Target, a YCII-related domain-containing protein from Actinomycetes (possibly one domain of it): MNHYLLIYGRREGRLLAQEEFRDGRAALRGRFAAEARYADDPDVEVVVLGSRSLEGLKKTHARYFASVQDIAASALR

Starting binder, a nanobody (VHH): QLQLVESGGGLVQAGGSMRLSCAASRNIINYEMGWHRQAPGKQRELVAKINLVNTNYADSVKGRFTISRDNTKNTVYLQMNSLKVEDTAVYYCAARLVSSTEAYWGQGTQVTVSS

Structure prediction before any mutation:
Amino acid sequence: MNHYLLIYGRREGRLLAQEEFRDGRAALRGRFAAEARYADDPDVEVVVLGSRSLEGLKKTHARYFASVQDIAASALR
Amino acid sequence: QLQLVESGGGLVQAGGSMRLSCAASRNIINYEMGWHRQAPGKQRELVAKINLVNTNYADSVKGRFTISRDNTKNTVYLQMNSLKVEDTAVYYCAARLVSSTEAYWGQGTQVTVSS
Repeated sequence: MNHYLLIYGRREGRLLAQEEFRDGRAALRGRFAAEARYADDPDVEVVVLGSRSLEGLKKTHARYFASVQDIAASALR
Repeated sequence: QLQLVESGGGLVQAGGSMRLSCAASRNIINYEMGWHRQAPGKQRELVAKINLVNTNYADSVKGRFTISRDNTKNTVYLQMNSLKVEDTAVYYCAARLVSSTEAYWGQGTQVTVSS
């Protein structure tokens, strides 16, 4: 089980940064640090997600890995 | 344990161009990469940084410098155009994980701009 700290830009519709952890507690400490770093940007989403692999995570949480074109097409509805 | 090696520095005329490279010893996709510079007697300052999507520049270099990355080569670049004497400095590559306040640093490469 790996833990993925993801920094998602809602304005950009894309992942700004990512970091993999084996230790869930380290991932949570990393989330706290990232939340502080991006505290004044309301378009930045910070999440920690568990998965056995990054490829598996991309399948279950595709919106974090979608292209800008895919996000824009979605938003037109 | 991440090692960064800068190259491409040297002597260049004012108005000229130069491209710096920073080779990383590991995959850099997870790092915010950056260039900083330090002129003699001055504090080190951020020049440019890049994450997966966005770039940011110091006001003094906007429109003249471009940061880019090639994740397949584990390399980040700084293209410097319209160079000025005040751009003379040692240029350092930096890499920082999103979870960390500390960065890895290269040893630097000298850029000297002559009038």

The site spans target strands bearing Ile7, Leu16, Ala17 and Glu19, a helix bearing Arg37 and Tyr38, and loops bearing Glu12 and Asp41. At the start, the binder's CDR1 touches target Gln18, CDR2 lies along target Leu16, and CDR3 reaches between target Glu19 and Arg37.

Numbering is sequential along each chain, with no antibody scheme. Mutations, and residues not marked as the target's, belong to the binder. The structures and binding effects, however plausible, are computed rather than measured.

## Variant 1

L52G+S100E has lower predicted affinity than the starting design. Leu52 had rested against target Leu15, Leu16 and Ala17, and the Ser100 backbone had hydrogen-bonded to target Arg37. Glycine gives up side-chain packing and may loosen CDR2, but the variant has no reliable pose to confirm this.

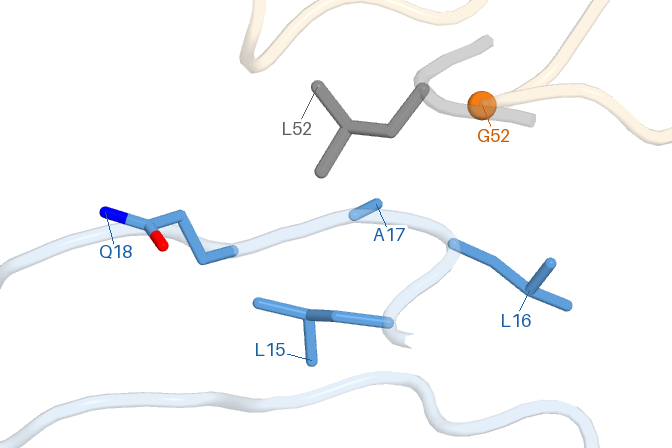
L52G beside target Leu15, Leu16 and Ala17, with the old side chain gray, the new residue orange and the target's residues blue. In every panel, a dashed line is a polar contact in that particular model; some don't hold up in repeat predictions, and the text doesn't count them.

## Variant 2

N54H+R96I is less likely to bind, by the model. Asn54 had hydrogen-bonded to target Glu12, while Arg96 sat near the like charge of target Arg37. Removing that repulsion is not enough here, and the variant's placement is too uncertain to show why.

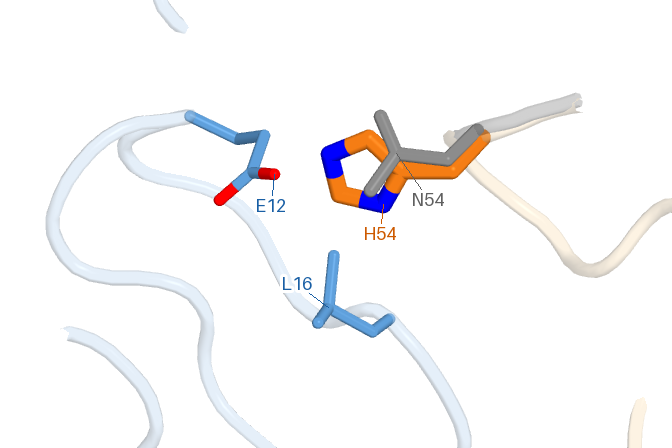
N54H laid onto the earlier pose, near target Glu12 and Leu16.

## Variant 3

With L52H+S100E, predicted affinity is lower, and no dependable pose emerges. Histidine is more polar than leucine and may suit the patch around target Leu16 poorly. As in variant 1, the effect cannot be separated from that of S100E.

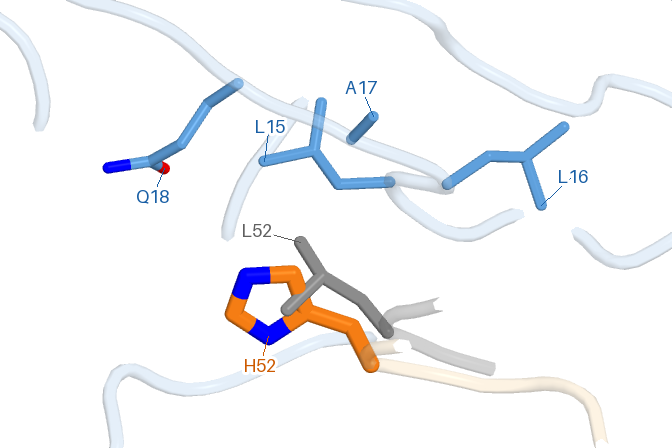
L52H beside target Leu15, Leu16 and Ala17.

## Variant 4

V98Q+S99Y lowers predicted affinity. Val98 had nestled against target Leu5, Ile7 and Ala17, and Ser99 had hydrogen-bonded to target Glu19. The new contacts are unresolved, but a polar amide among hydrophobic residues and a bulky ring in place of serine are both plausible costs.

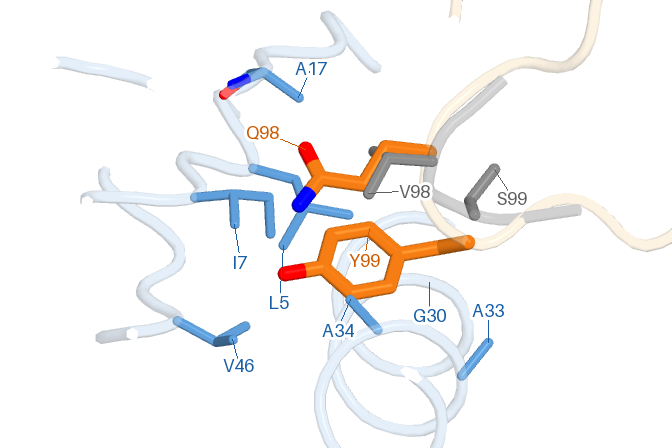
V98Q+S99Y laid onto the earlier pose, near target Leu5, Ile7, Ala17 and Ala34.

## Variant 5

The model finds N30I+N51L less likely to bind and cannot place it with confidence. Asn30 had hydrogen-bonded to target Gln18, and Asn51 had touched target Leu16. An isoleucine side chain cannot form that hydrogen bond, which may contribute.

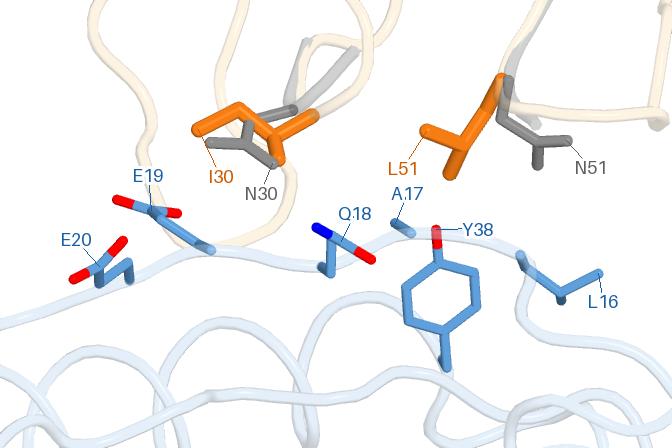
N30I+N51L laid onto the earlier pose, near target Leu16, Gln18 and Tyr38.

## Variant 6

N54K+R96Q+S100E leaves predicted affinity about the same, so the start remains the running best. Lys54 forms a salt bridge with target Glu12, Gln96 only grazes target Arg37, and Glu100 has no lasting contact. Glu32 now pairs with that arginine. These gains may be offset elsewhere: Asn30 loses its hydrogen bond, and Val98 trades target Leu5 and Ala17 for target Ala34 and Tyr38.

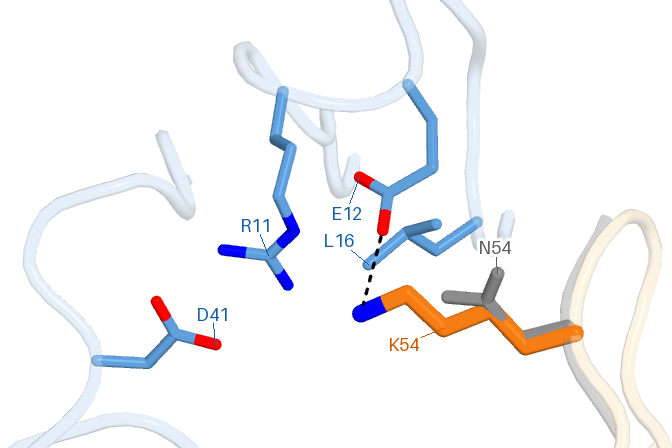
N54K near target Glu12, Leu16 and Asp41.

## Variant 7

N51L+S100E has higher predicted affinity and becomes the running best. Where Asn51 touched only target Leu16, Leu51 also reaches target Ala17 and Tyr38, spanning strand and helix with a hydrophobic side chain. Glu100 keeps the backbone hydrogen bond to target Arg37. The pose shifts, so that Asn30 bonds to the backbone of target Gln18 and Leu52 loses its backbone pairing with target Leu16. The added packing is a plausible benefit, though it is not isolated and did not suffice alongside N30I.

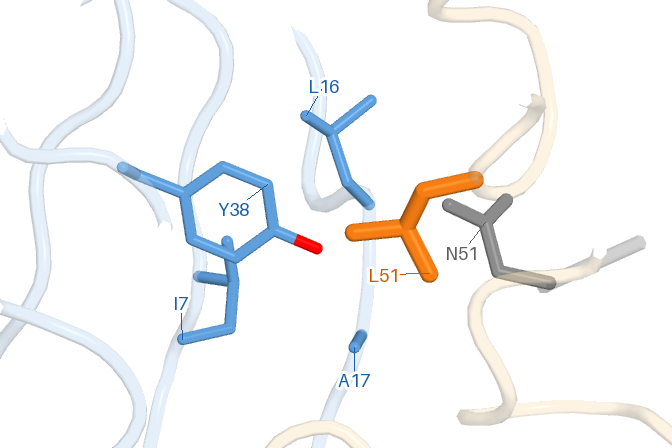
N51L among target Ile7, Leu16, Ala17 and Tyr38.

## Variant 8

Predicted affinity is far lower for L51V+S99Y, which lacks a trustworthy pose. Valine may be too short to span target Leu16 and Tyr38 as Leu51 does. Tyrosine probably cannot reproduce the close hydrogen bond from Ser99 to target Glu19.

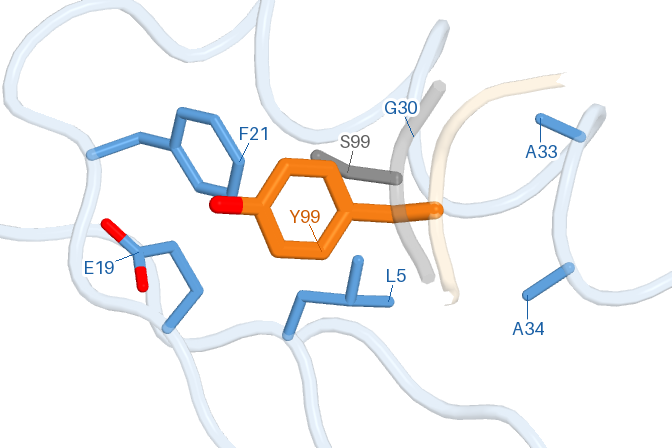
S99Y near target Glu19, Phe21 and Gly30.

## Variant 9

R96Q+V98W+E100W is far less likely to bind, by the model. Val98 had fitted against target Ile7 and Ala17, while Arg96 and Glu100 met target Arg37. Two tryptophans may overcrowd CDR3 between strands and helix, although the new arrangement is uncertain.

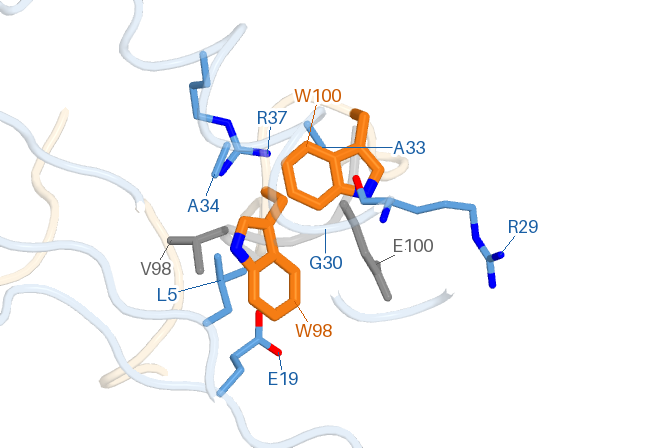
V98W+E100W laid onto the earlier pose, near target Leu5, Glu19, Ala33 and Arg37.

## Variant 10

N30S+L51G gives much lower predicted affinity, with no clear binding geometry. Glycine removes the side chain that lay against target Leu16, Ala17 and Tyr38. Serine, being shorter than Asn30, may also fail to reach the backbone of target Gln18.

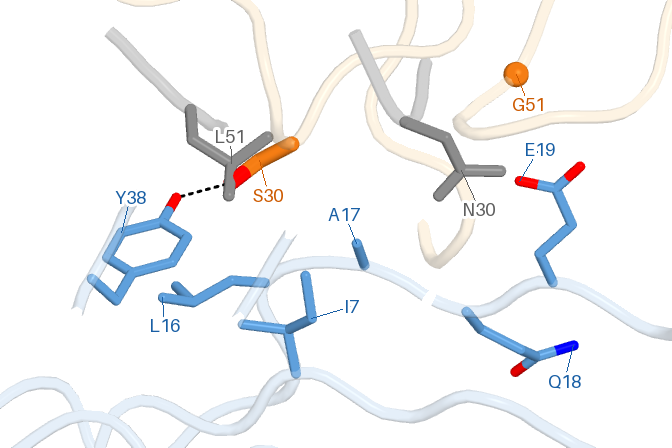
N30S+L51G near target Leu16, Ala17, Gln18 and Tyr38.

## Variant 11

N54Y+R96F is more likely to bind, by the model, and both mutations join the running best. Tyr54 still touches target Glu12 and Leu16 but extends to target Tyr38 and Val44, and its hydrogen bond goes to target Asp41 instead of Glu12. Phe96 lies against target Arg37 without a like charge, and Glu32 gains a salt bridge to that arginine. Longer reach and reduced repulsion could each help.

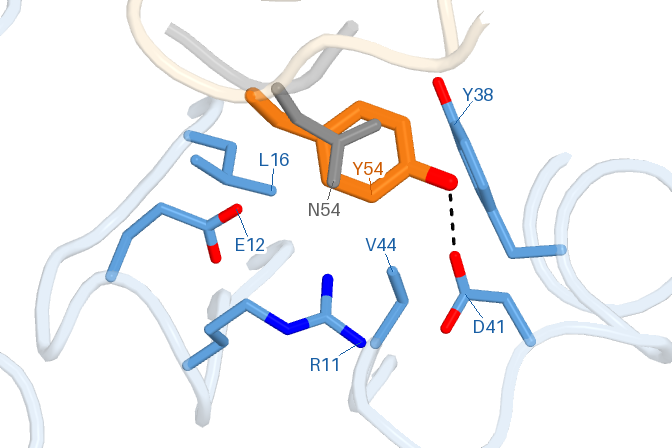
N54Y among target Glu12, Leu16, Tyr38, Asp41 and Val44.

## Variant 12

For N30E+Y54V+T101Q, predicted affinity is far lower and the pose is unsettled. Valine probably cannot reach target Asp41 and Val44 as Tyr54 does. Glu30 would bring a negative charge near target Glu19, and Gln101 replaces a threonine that touched target Ala33, so any of the three could contribute.

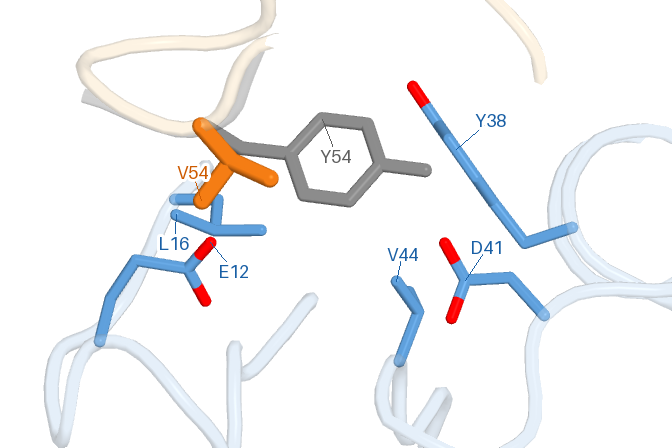
Y54V laid onto the earlier pose, near target Glu12, Asp41 and Val44.

## Variant 13

E32Q+Y54N makes binding far less likely in the model. Glu32 had formed a salt bridge with target Arg37 and a hydrogen bond with target Tyr38. The binder now docks differently, with Gln32 at target Leu76 and Asn54 at target Glu19, Glu20 and Phe21. This suggests that the acid, the tyrosine or both help hold the earlier orientation.

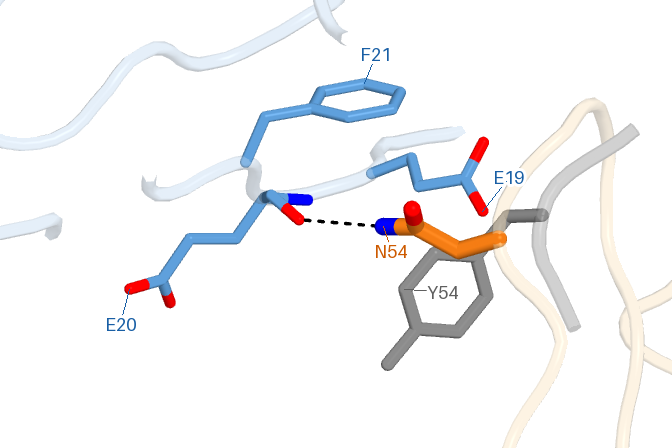
Y54N with the old binder laid onto the new pose, near target Glu19, Glu20 and Phe21.

## Variant 14

I29S+Y54N has far lower predicted affinity. Asn54 returns to hydrogen-bonding with target Glu12 and loses the tyrosine's contacts with target Tyr38, Asp41 and Val44. Ile29 had only brushed target Ser74, and Ser29 makes no stable contact. Position 54 is thus the likelier cause, though Ile29 could matter to the shape of CDR1.

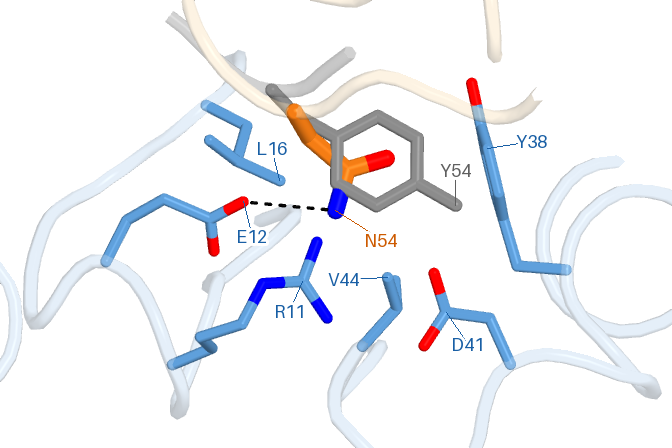
Y54N near target Glu12, Tyr38, Asp41 and Val44.

## Variant 15

By the model, E32D+Y54N+V98I is much less likely to bind, and its contacts cannot be assigned. Besides the loss of Tyr54, aspartate shortens the acid that reached target Arg37 and Tyr38, and isoleucine adds bulk beside target Ile7 and Ala17. Even these conservative changes might disturb a close fit.

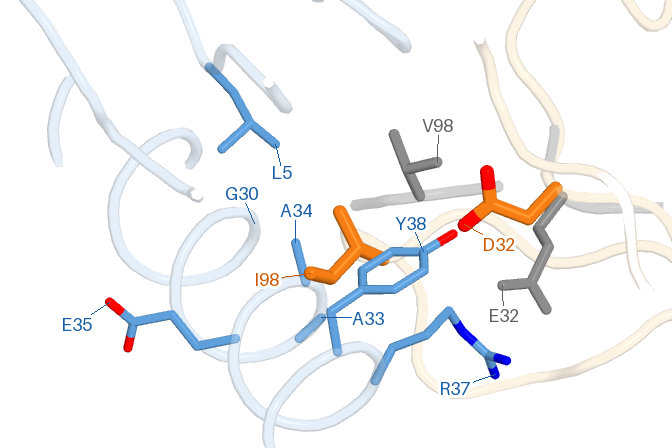
V98I+E32D laid onto the earlier pose, near target Leu5, Ala34, Arg37 and Tyr38.

## Variant 16

N30H+L51V sharply lowers predicted affinity and yields no convincing pose. Leu51 had contacted target Ile7, Leu16, Ala17 and Tyr38, and Asn30 had bonded to the backbone of target Gln18. Together with variants 8 and 10, this suggests that shortening Leu51 is costly, although another mutation always accompanies it.

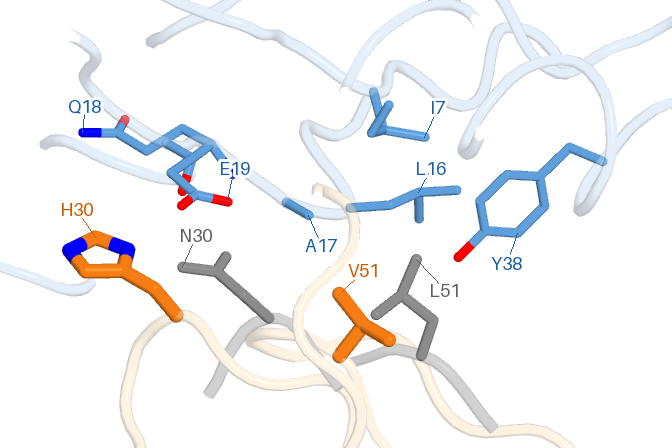
L51V+N30H near target Ile7, Leu16, Gln18 and Tyr38.

## Variant 17

With L52G+Y54K+F96I, predicted affinity is higher, and all three enter the running best. Lys54 keeps contact with target Leu16 and Val44 while forming salt bridges with target Glu12 and Asp41, a plausible source of the gain. Ile96 rests on target Arg37 as Phe96 did. The Val98 backbone gains a hydrogen bond to that arginine, while Glu32 loses its salt bridge. Gly52 scarcely meets target Leu16, but Leu52 had already lost much of its starting contact, perhaps explaining the contrast with variant 1.

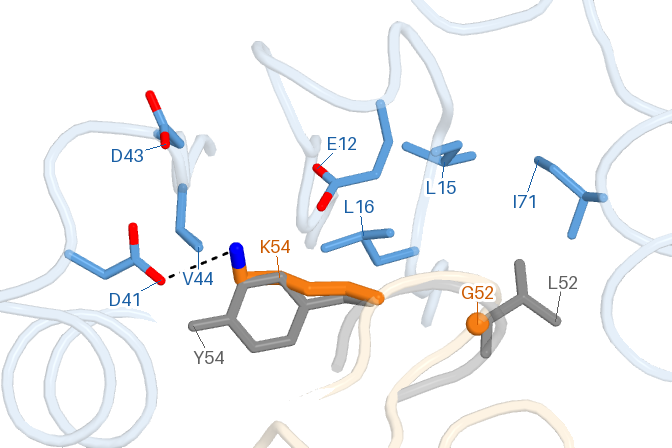
Y54K+L52G near target Glu12, Leu16, Asp41 and Val44.

## Overall best design

Variant 17 is the overall best: QLQLVESGGGLVQAGGSMRLSCAASRNIINYEMGWHRQAPGKQRELVAKILGVKTNYADSVKGRFTISRDNTKNTVYLQMNSLKVEDTAVYYCAAILVSETEAYWGQGTQVTVSS

It carries N51L+L52G+N54K+R96I+S100E relative to the start, with far higher predicted affinity and a confidently modelled interface.

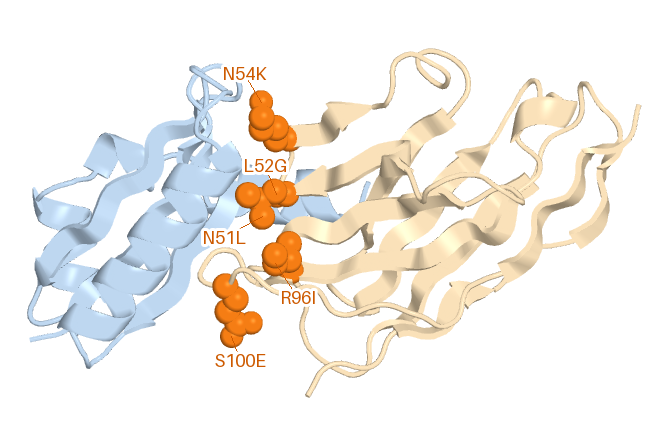
The whole final complex, with the target pale blue, the binder pale orange and side chains that differ from the start as orange spheres.

## What the target wants

Every variant combines mutations, so preferences at single positions are inferences. In CDR2, the predictions favor leucine at 51, bridging target Leu16 and Tyr38, and a long side chain with a polar or positive tip at 54, reaching target Val44 and Asp41. Tyrosine and lysine both fit there, though lysine brings no net gain in variant 6, which lacks Leu51. Glycine at 52 is tolerated in the final setting.

In CDR3, they favor an uncharged hydrophobic residue at 96 against target Arg37, a compact valine at 98 against target Ile7 and Ala17, and a small hydrogen-bond donor at 99 for target Glu19. Position 100 interacts through its backbone, with no clear need for glutamate. In CDR1, Asn30 and Glu32 supply hydrogen bonds to target Gln18 and Tyr38.

The predictions argue against shrinking Leu51, placing short side chains at 54, replacing Asn30 or Glu32, and enlarging the residues at 98 and 99.